The target was UPF0235 protein H0X06_02730 from a Dependentiae bacterium, possibly a single domain of it. The binding site spanned helices and neighbouring loops, mixing charged and hydrophobic side chains. The binder was an antibody Fv, numbered sequentially along each chain. Nothing was measured in the laboratory: all structures and outcomes were computed.

Target: MTCVVTVKVIPNSGKVSFSLDSSGRFKVHLKSLPVDGKANKELLQLFAKALEIPSADISIVSGLTSRLKRLRITGPLTLNDVMSKLGFALQTTFLK

Starting design: VH: DVQLQESGPSLVKPSQTLSLTCSVTGDSISRRSWSWIRKFPGNRLEYMGYVSSFGYTYYNPSLKSRISITRDTSKNQYYLDLNSVTTEDTATYYCANFSLSYWGQGTLVTVSA VL: DIVLTQSPATLSVTPGNSVSLSCRASQSVDDELHWYQQKSHESPRLLIKFANILESGIPSRFSGSGSGTDFTLSINSVETEDFGMYFCQQHYAGPFTFGGGTKLEIK

Modelled complex:
Amino acid sequence: MTCVVTVKVIPNSGKVSFSLDSSGRFKVHLKSLPVDGKANKELLQLFAKALEIPSADISIVSGLTSRLKRLRITGPLTLNDVMSKLGFALQTTFLK
Amino acid sequence: DVQLQESGPSLVKPSQTLSLTCSVTGDSISRRSWSWIRKFPGNRLEYMGYVSSFGYTYYNPSLKSRISITRDTSKNQYYLDLNSVTTEDTATYYCANFSLSYWGQGTLVTVSA
Amino acid sequence: DIVLTQSPATLSVTPGNSVSLSCRASQSVDDELHWYQQKSHESPRLLIKFANILESGIPSRFSGSGSGTDFTLSINSVETEDFGMYFCQQHYAGPFTFGGGTKLEIK
């Protein structure tokens, strides 16, 4: 089973943080510079840590060089599980 | 401060089910994922599986048909059941959190006739 | 399964000297390689996480390096309390696996 989430990445930030924007996309601040895949690696490790899943079960399926990325999460987690684990209320505009 | 403590029998006969309990203090088990690991004689460590904060389970494929990991959030405990044991299941069993940064003290389980 | 091969199996050292322990993965684990110490009759203790990040409370004489498939744990100026078993562990892909260990013993 897979779940796909859309993330807007803000690299080279002074802190690591998650938020949800008004369109239902995750907004993620990362410390890494956007060079040599470092921000991508930090993004995947951040999600894997927060969701408590193996890093190999999460990947970028589009937007490797873009601030707007789509992440595939393999395994039993649903979109609702991901939202709940990250502390966000479910929004009707991006359910389903 | 998170603490984990294994409990259960130290001796199990072949073909029986090995059943262990992990008691957790310092955090609610419903908020995290929790692991079982074992160490065989000869210092070989094996990751057995975990139960997620949502109750989903992951089992090492080598144990898939014999292993069950469950939890009781009201007791703040999670459990290992390993069916149809043989002498090759003799090991020290550890409970730990998902990231393996907190470990219980370990409990030796011997499988012998 | 991702196989972690540790070398040497046993390392004899005089206290005060420095040592390096090797862990090689059968495929890339990125930096999801972690180091543990286990002394007799104790549970494993996390030393280094993500290849090179020292766990809180671990002495600074411990350090880690490497990425991908080749990793090293270094102990600068070994102390008598450092003798015991050392394991590497990958947390990149299930099933998570451990190396066979290196025994650090007094020379």

Binder residues are marked VH or VL; unmarked residues belong to the target. Each variant was built on and compared with the reference, the best design up to that point.

## Variant 1: VL E32I, Y92R and F96L

VL Glu32 in CDR-L1 hydrogen-bonded to Ser55. In CDR-L3, VL Tyr92 lay against Ser55 and Ala56, bonding backbone to backbone, and VL Phe96 rested on Pro54. Against the reference, the variant lost heavily on predicted affinity. No reliable pose emerged, so none of the edits could be blamed individually.

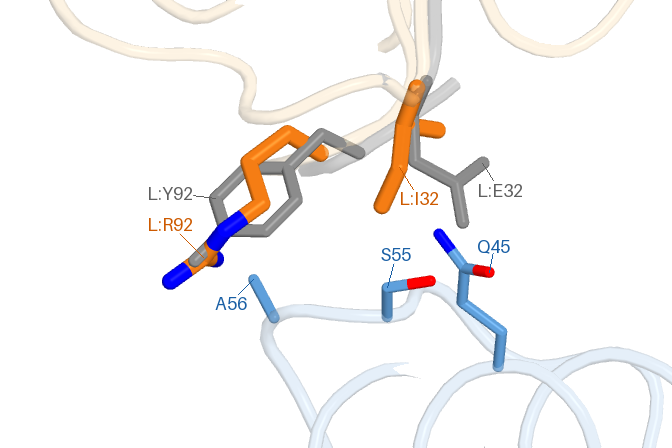
VL Y92R and E32I laid onto the earlier pose near Gln45, Ser55 and Ala56, with old side chains gray, new ones orange and target residues blue. Here and below, any dashes link polar atoms that lie close in one sampled model; a bond that most other predictions lack is treated as absent in the text.

## Variant 2: VH S53Y and F98I, VL D31R

VH Ser53 in CDR-H2 hydrogen-bonded to Lys85, VH Phe98 in CDR-H3 contacted Glu52 and Ile53, and VL Asp31 hydrogen-bonded to Gln45. The edits amounted to a large loss for modelled binding. The complex could not be placed with confidence; disturbing three separate contacts may have been too much.

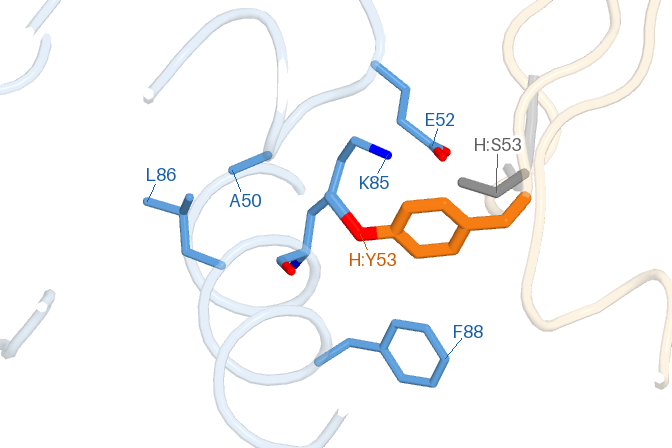
VH S53Y near Glu52, Lys85, Leu86 and Phe88.

## Variant 3: VH F54A

The ring of VH Phe54 in CDR-H2 lay across Leu77, Asp81, Ser84 and Lys85. With F54A introduced, predicted affinity fell steeply, and no dependable pose remained. A methyl group presumably could not cover the leucine and the adjacent helix surface as the ring had.

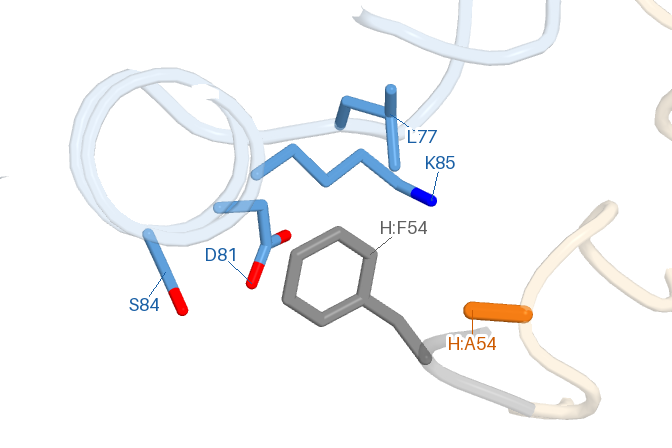
VH F54A beside Leu77, Asp81, Ser84 and Lys85.

## Variant 4: VH S53R, VL E32Y and G94S

VH Ser53 and VL Glu32 bonded to Lys85 and Ser55 respectively, while VL Gly94 in CDR-L3 grazed Pro54. In silico, these edits lowered affinity sharply. The binding geometry was left uncertain, although placing an arginine beside a lysine was one plausible liability.

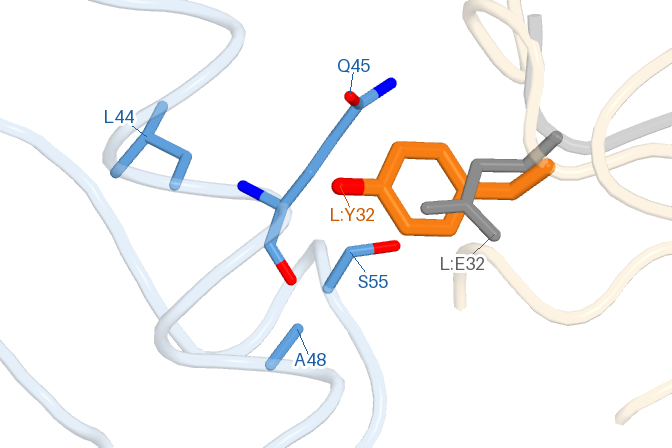
VL E32Y near Leu44, Gln45, Ala48 and Ser55.

## Variant 5: VH S33R and S53W, VL D31L

VH Ser33 in CDR-H1 sat against Glu52, bonding through both backbone and side chain. VH Ser53 bonded to Lys85, and VL Asp31 to Gln45. The variant trailed the reference badly in computed affinity and gave no trustworthy pose. Bulky replacements may have crowded the two serine sites, and leucine could not supply the aspartate's hydrogen bond.

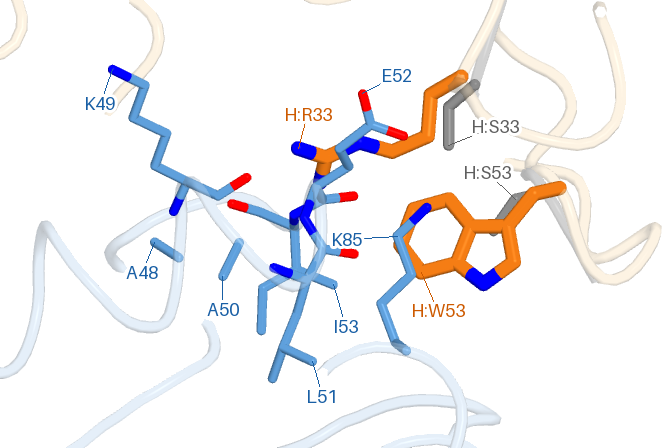
VH S33R and S53W laid onto the earlier pose near Lys49, Glu52, Ile53 and Lys85.

## Variant 6: VH F98Y and S99R

In CDR-H3, VH Phe98 contacted Glu52 and Ile53, whereas VH Ser99 had no lasting contact. The pair was a gain for predicted binding and was carried forward. VH Tyr98 kept the ring contacts and added a hydrogen bond to the Ile53 backbone, while VH Arg99 just reached Lys49. Adding a hydroxyl without giving up the ring may have helped, but neither edit was tried alone.

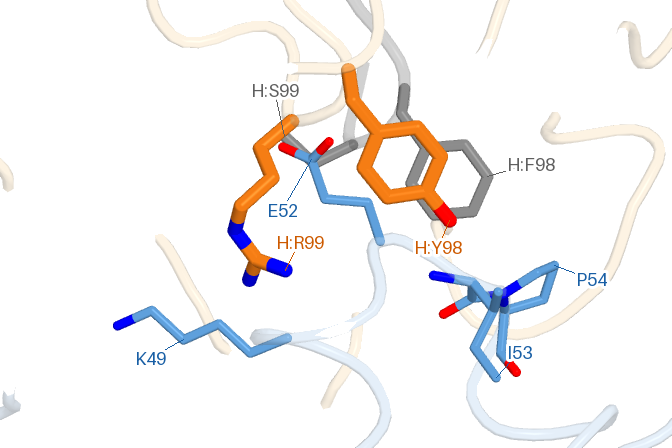
VH F98Y and S99R with Lys49, Glu52, Ile53 and Pro54.

## Variant 7: VH F54N, VL D31E

VH Phe54 covered Leu77, Asp81 and Lys85, and VL Asp31 bonded to Gln45. With these edits, modelled affinity dropped far below that of the reference. No pose was convincing. Judging from F54A, removing the ring was the likelier cause, though the longer acid may have contributed.

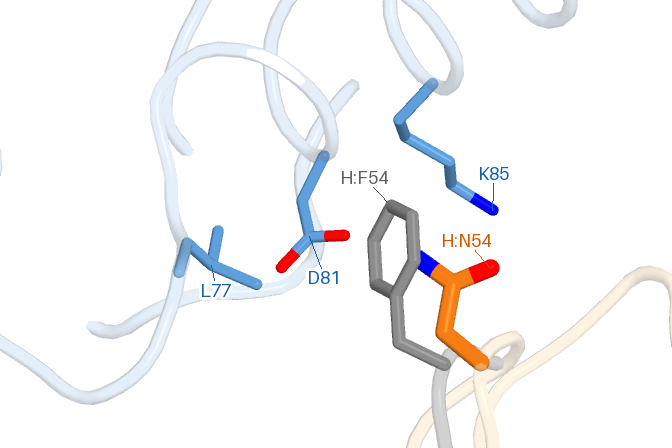
VH F54N laid onto the earlier pose beside Leu77, Asp81 and Lys85.

## Variant 8: VH R31S and Y56R

VH Arg31 in CDR-H1 bonded to Lys85 through its backbone. VH Tyr56 in CDR-H2 rested on Pro76 and Leu77 and hydrogen-bonded to Asp81. In silico, the edits reduced affinity. Yet VH Ser31 kept the backbone bond, and VH Arg56 kept the packing, bonded to the Pro76 backbone and formed a salt bridge with Asp81. These contacts did not explain the loss; perhaps a rigid ring suited the hydrophobic loop better than a flexible, charged chain.

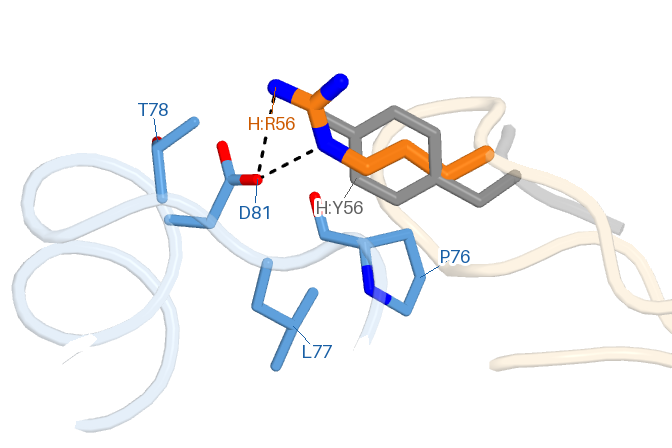
VH Y56R with Pro76, Leu77, Thr78 and Asp81.

## Variant 9: VH F54E and Y56M, VL D30Y

VH Phe54 and Tyr56 together covered Pro76, Leu77, Asp81 and Lys85, while VL Asp30 in CDR-L1 made no steady contact. The variant lost to the reference on predicted affinity. VH Glu54 formed a salt bridge with Lys85 but lay close to the like-charged Asp81, VH Met56 retained only Pro76, and VL Tyr30 found no partner. VH Arg31 also lost its bond to Lys85. The new ion pair apparently could not make up for uncovering Leu77 and losing hydrogen bonds.

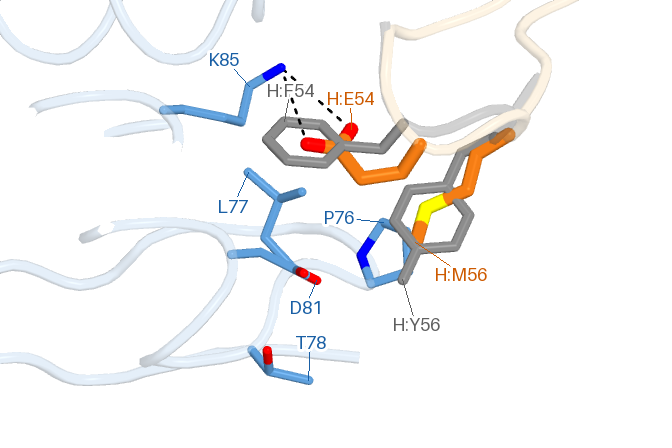
VH F54E and Y56M with Pro76, Leu77, Asp81 and Lys85.

## Variant 10: VL F50E

VL Phe50 in CDR-L2 had no persistent contact with the target. F50E was a gain for computed binding, and the variant became the reference. VL Glu50 formed a salt bridge with Lys49, against which VH Arg99 now packed. The acid probably complemented the lysine and may have eased the approach of the arginine.

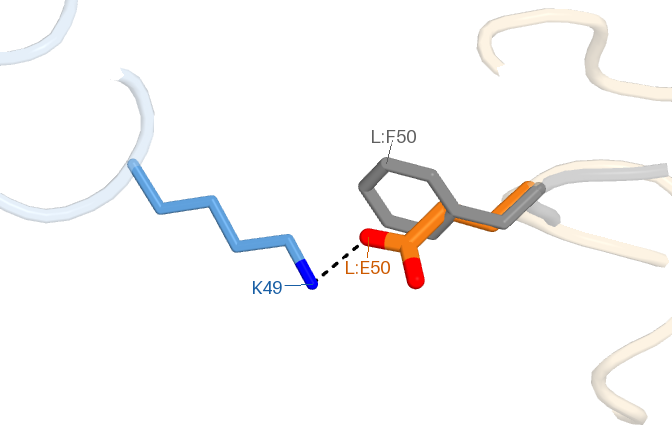
VL F50E beside Lys49.

## Variant 11: VL D30T, H91Y and G94L

VL Asp30 lacked a stable contact. In CDR-L3, VL His91 brushed Pro54 and Ser55, and VL Gly94 brushed Pro54. With the edits introduced, predicted affinity rose, and all three were retained.

VL Thr30 hydrogen-bonded to Gln45, VL Leu94 packed against Pro54, and VL Tyr91 only skimmed that proline. Elsewhere, VH Arg31 settled on Phe88 and VL Glu32 on Gln45. The VH Tyr98 hydrogen bond, the VL Glu50 salt bridge and the VL Phe96 contact with Pro54 all disappeared. A closer fit around Gln45 and Pro54 may have outweighed these losses, though no single edit could be credited.

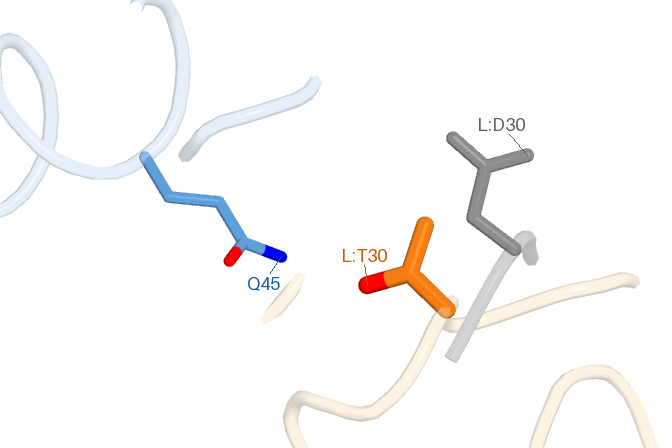
VL D30T beside Gln45.

## Variant 12: VH Y50N, VL Y92W

VH Tyr50 in CDR-H2 touched Glu52 only lightly, while VL Tyr92 packed against Ser55 and Ala56 and bonded to their backbone. Modelled affinity was essentially unaltered, and the reference stood. VL Trp92 reproduced the tyrosine's contacts, suggesting that either ring could serve. VH Asn50 made no steady contact, and VL Thr30 and Glu32 let go of Gln45 at no evident net cost.

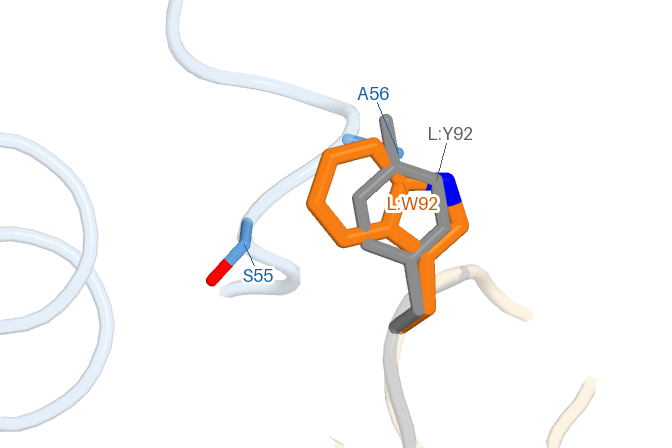
VL Y92W with Ser55 and Ala56.

## Variant 13: VH F54N and Y98L

VH Phe54 lay on Leu77, Asp81, Ser84 and Lys85, and VH Tyr98 on Glu52 and Ile53. The variant fell far short of the reference in predicted affinity and yielded no credible pose. Losing the ring at VH position 54 could have sufficed, so the effect of Y98L remained unknown.

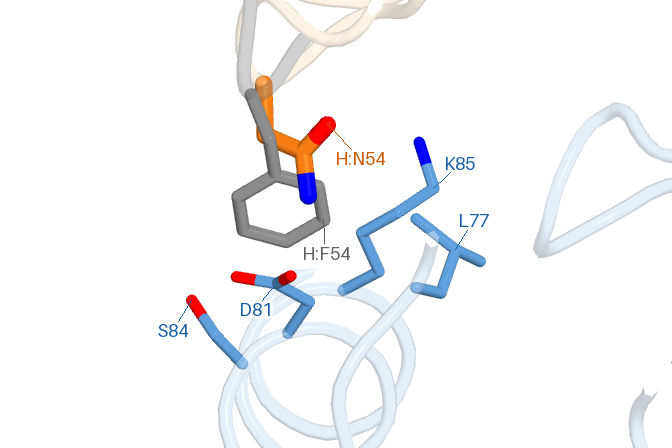
VH F54N beside Leu77, Asp81, Ser84 and Lys85.

## Variant 14: VH F54S

This edit replaced the same ring over Leu77 and the helix bearing Asp81, Ser84 and Lys85. It was a loss for computed binding. VH Ser54 made no lasting contact, VH Arg31 lost its bond to Lys85, and VH Tyr56 lost both its packing on Leu77 and its bond to Asp81. The ring therefore seemed to steady its neighbours. The penalty was milder than for F54A, perhaps because this reference was better supported elsewhere.

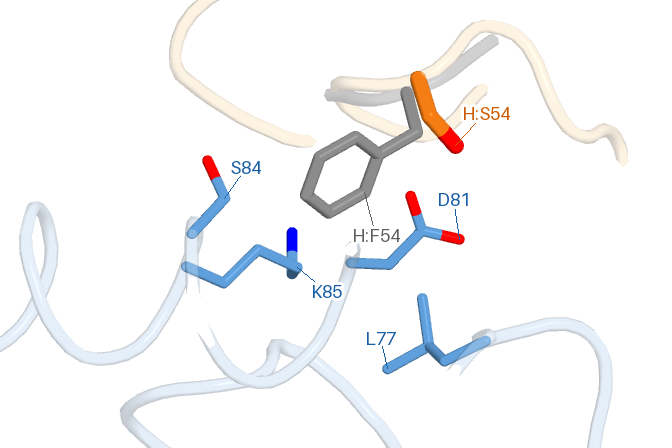
VH F54S beside Leu77, Asp81, Ser84 and Lys85.

## Variant 15: VL E32N

VL Glu32 leaned on Gln45 and hydrogen-bonded to Ser55. With E32N introduced, predicted affinity fell sharply. VL Asn32 kept the Ser55 bond but no longer reached Gln45, and the pose shifted, costing VH Ser33 its packing on Glu52 and VL Thr30 its bond to Gln45. Since variant 12 had tolerated losing those Gln45 contacts, the length or charge of glutamate may have mattered mainly for orienting the binder.

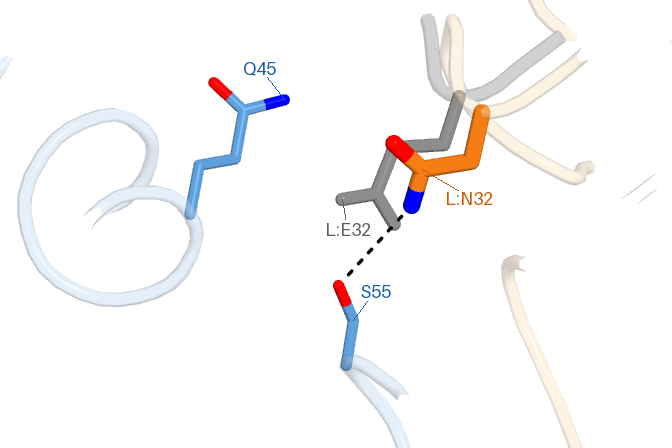
VL E32N with Gln45 and Ser55.

## The final design

Variant 11 was the best overall, carrying VH F98Y and S99R with VL D30T, F50E, H91Y and G94L. Its predicted binding was far better than that of the starting design, and its interface was modelled with confidence.

Final design: VH: DVQLQESGPSLVKPSQTLSLTCSVTGDSISRRSWSWIRKFPGNRLEYMGYVSSFGYTYYNPSLKSRISITRDTSKNQYYLDLNSVTTEDTATYYCANYRLSYWGQGTLVTVSA VL: DIVLTQSPATLSVTPGNSVSLSCRASQSVTDELHWYQQKSHESPRLLIKEANILESGIPSRFSGSGSGTDFTLSINSVETEDFGMYFCQQYYALPFTFGGGTKLEIK

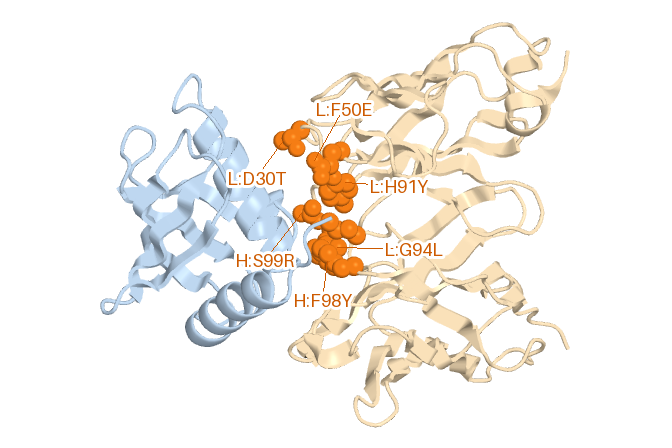
The final complex, with the target pale blue, the binder pale orange and side chains differing from the start as orange spheres.

The predictions most clearly favoured phenylalanine at VH 54, over Leu77 and the adjoining helix, and glutamate at VL 32, between Gln45 and Ser55. An acid at VL 50, near Lys49, also helped, although its salt bridge did not persist. Evidence from combined edits supported tyrosine at VH 56 and VH 98, arginine at VH 99, either tyrosine or tryptophan at VL 92, leucine at VL 94 against Pro54, and threonine and aspartate at VL 30 and 31 facing Gln45.

The predictions disfavoured small or polar replacements for the CDR-H2 rings, even those offering a salt bridge, and asparagine at VL 32. Bulky residues in place of VH Ser33 and Ser53, which bonded to Glu52 and Lys85, also appeared best avoided, though they were tried only alongside other edits.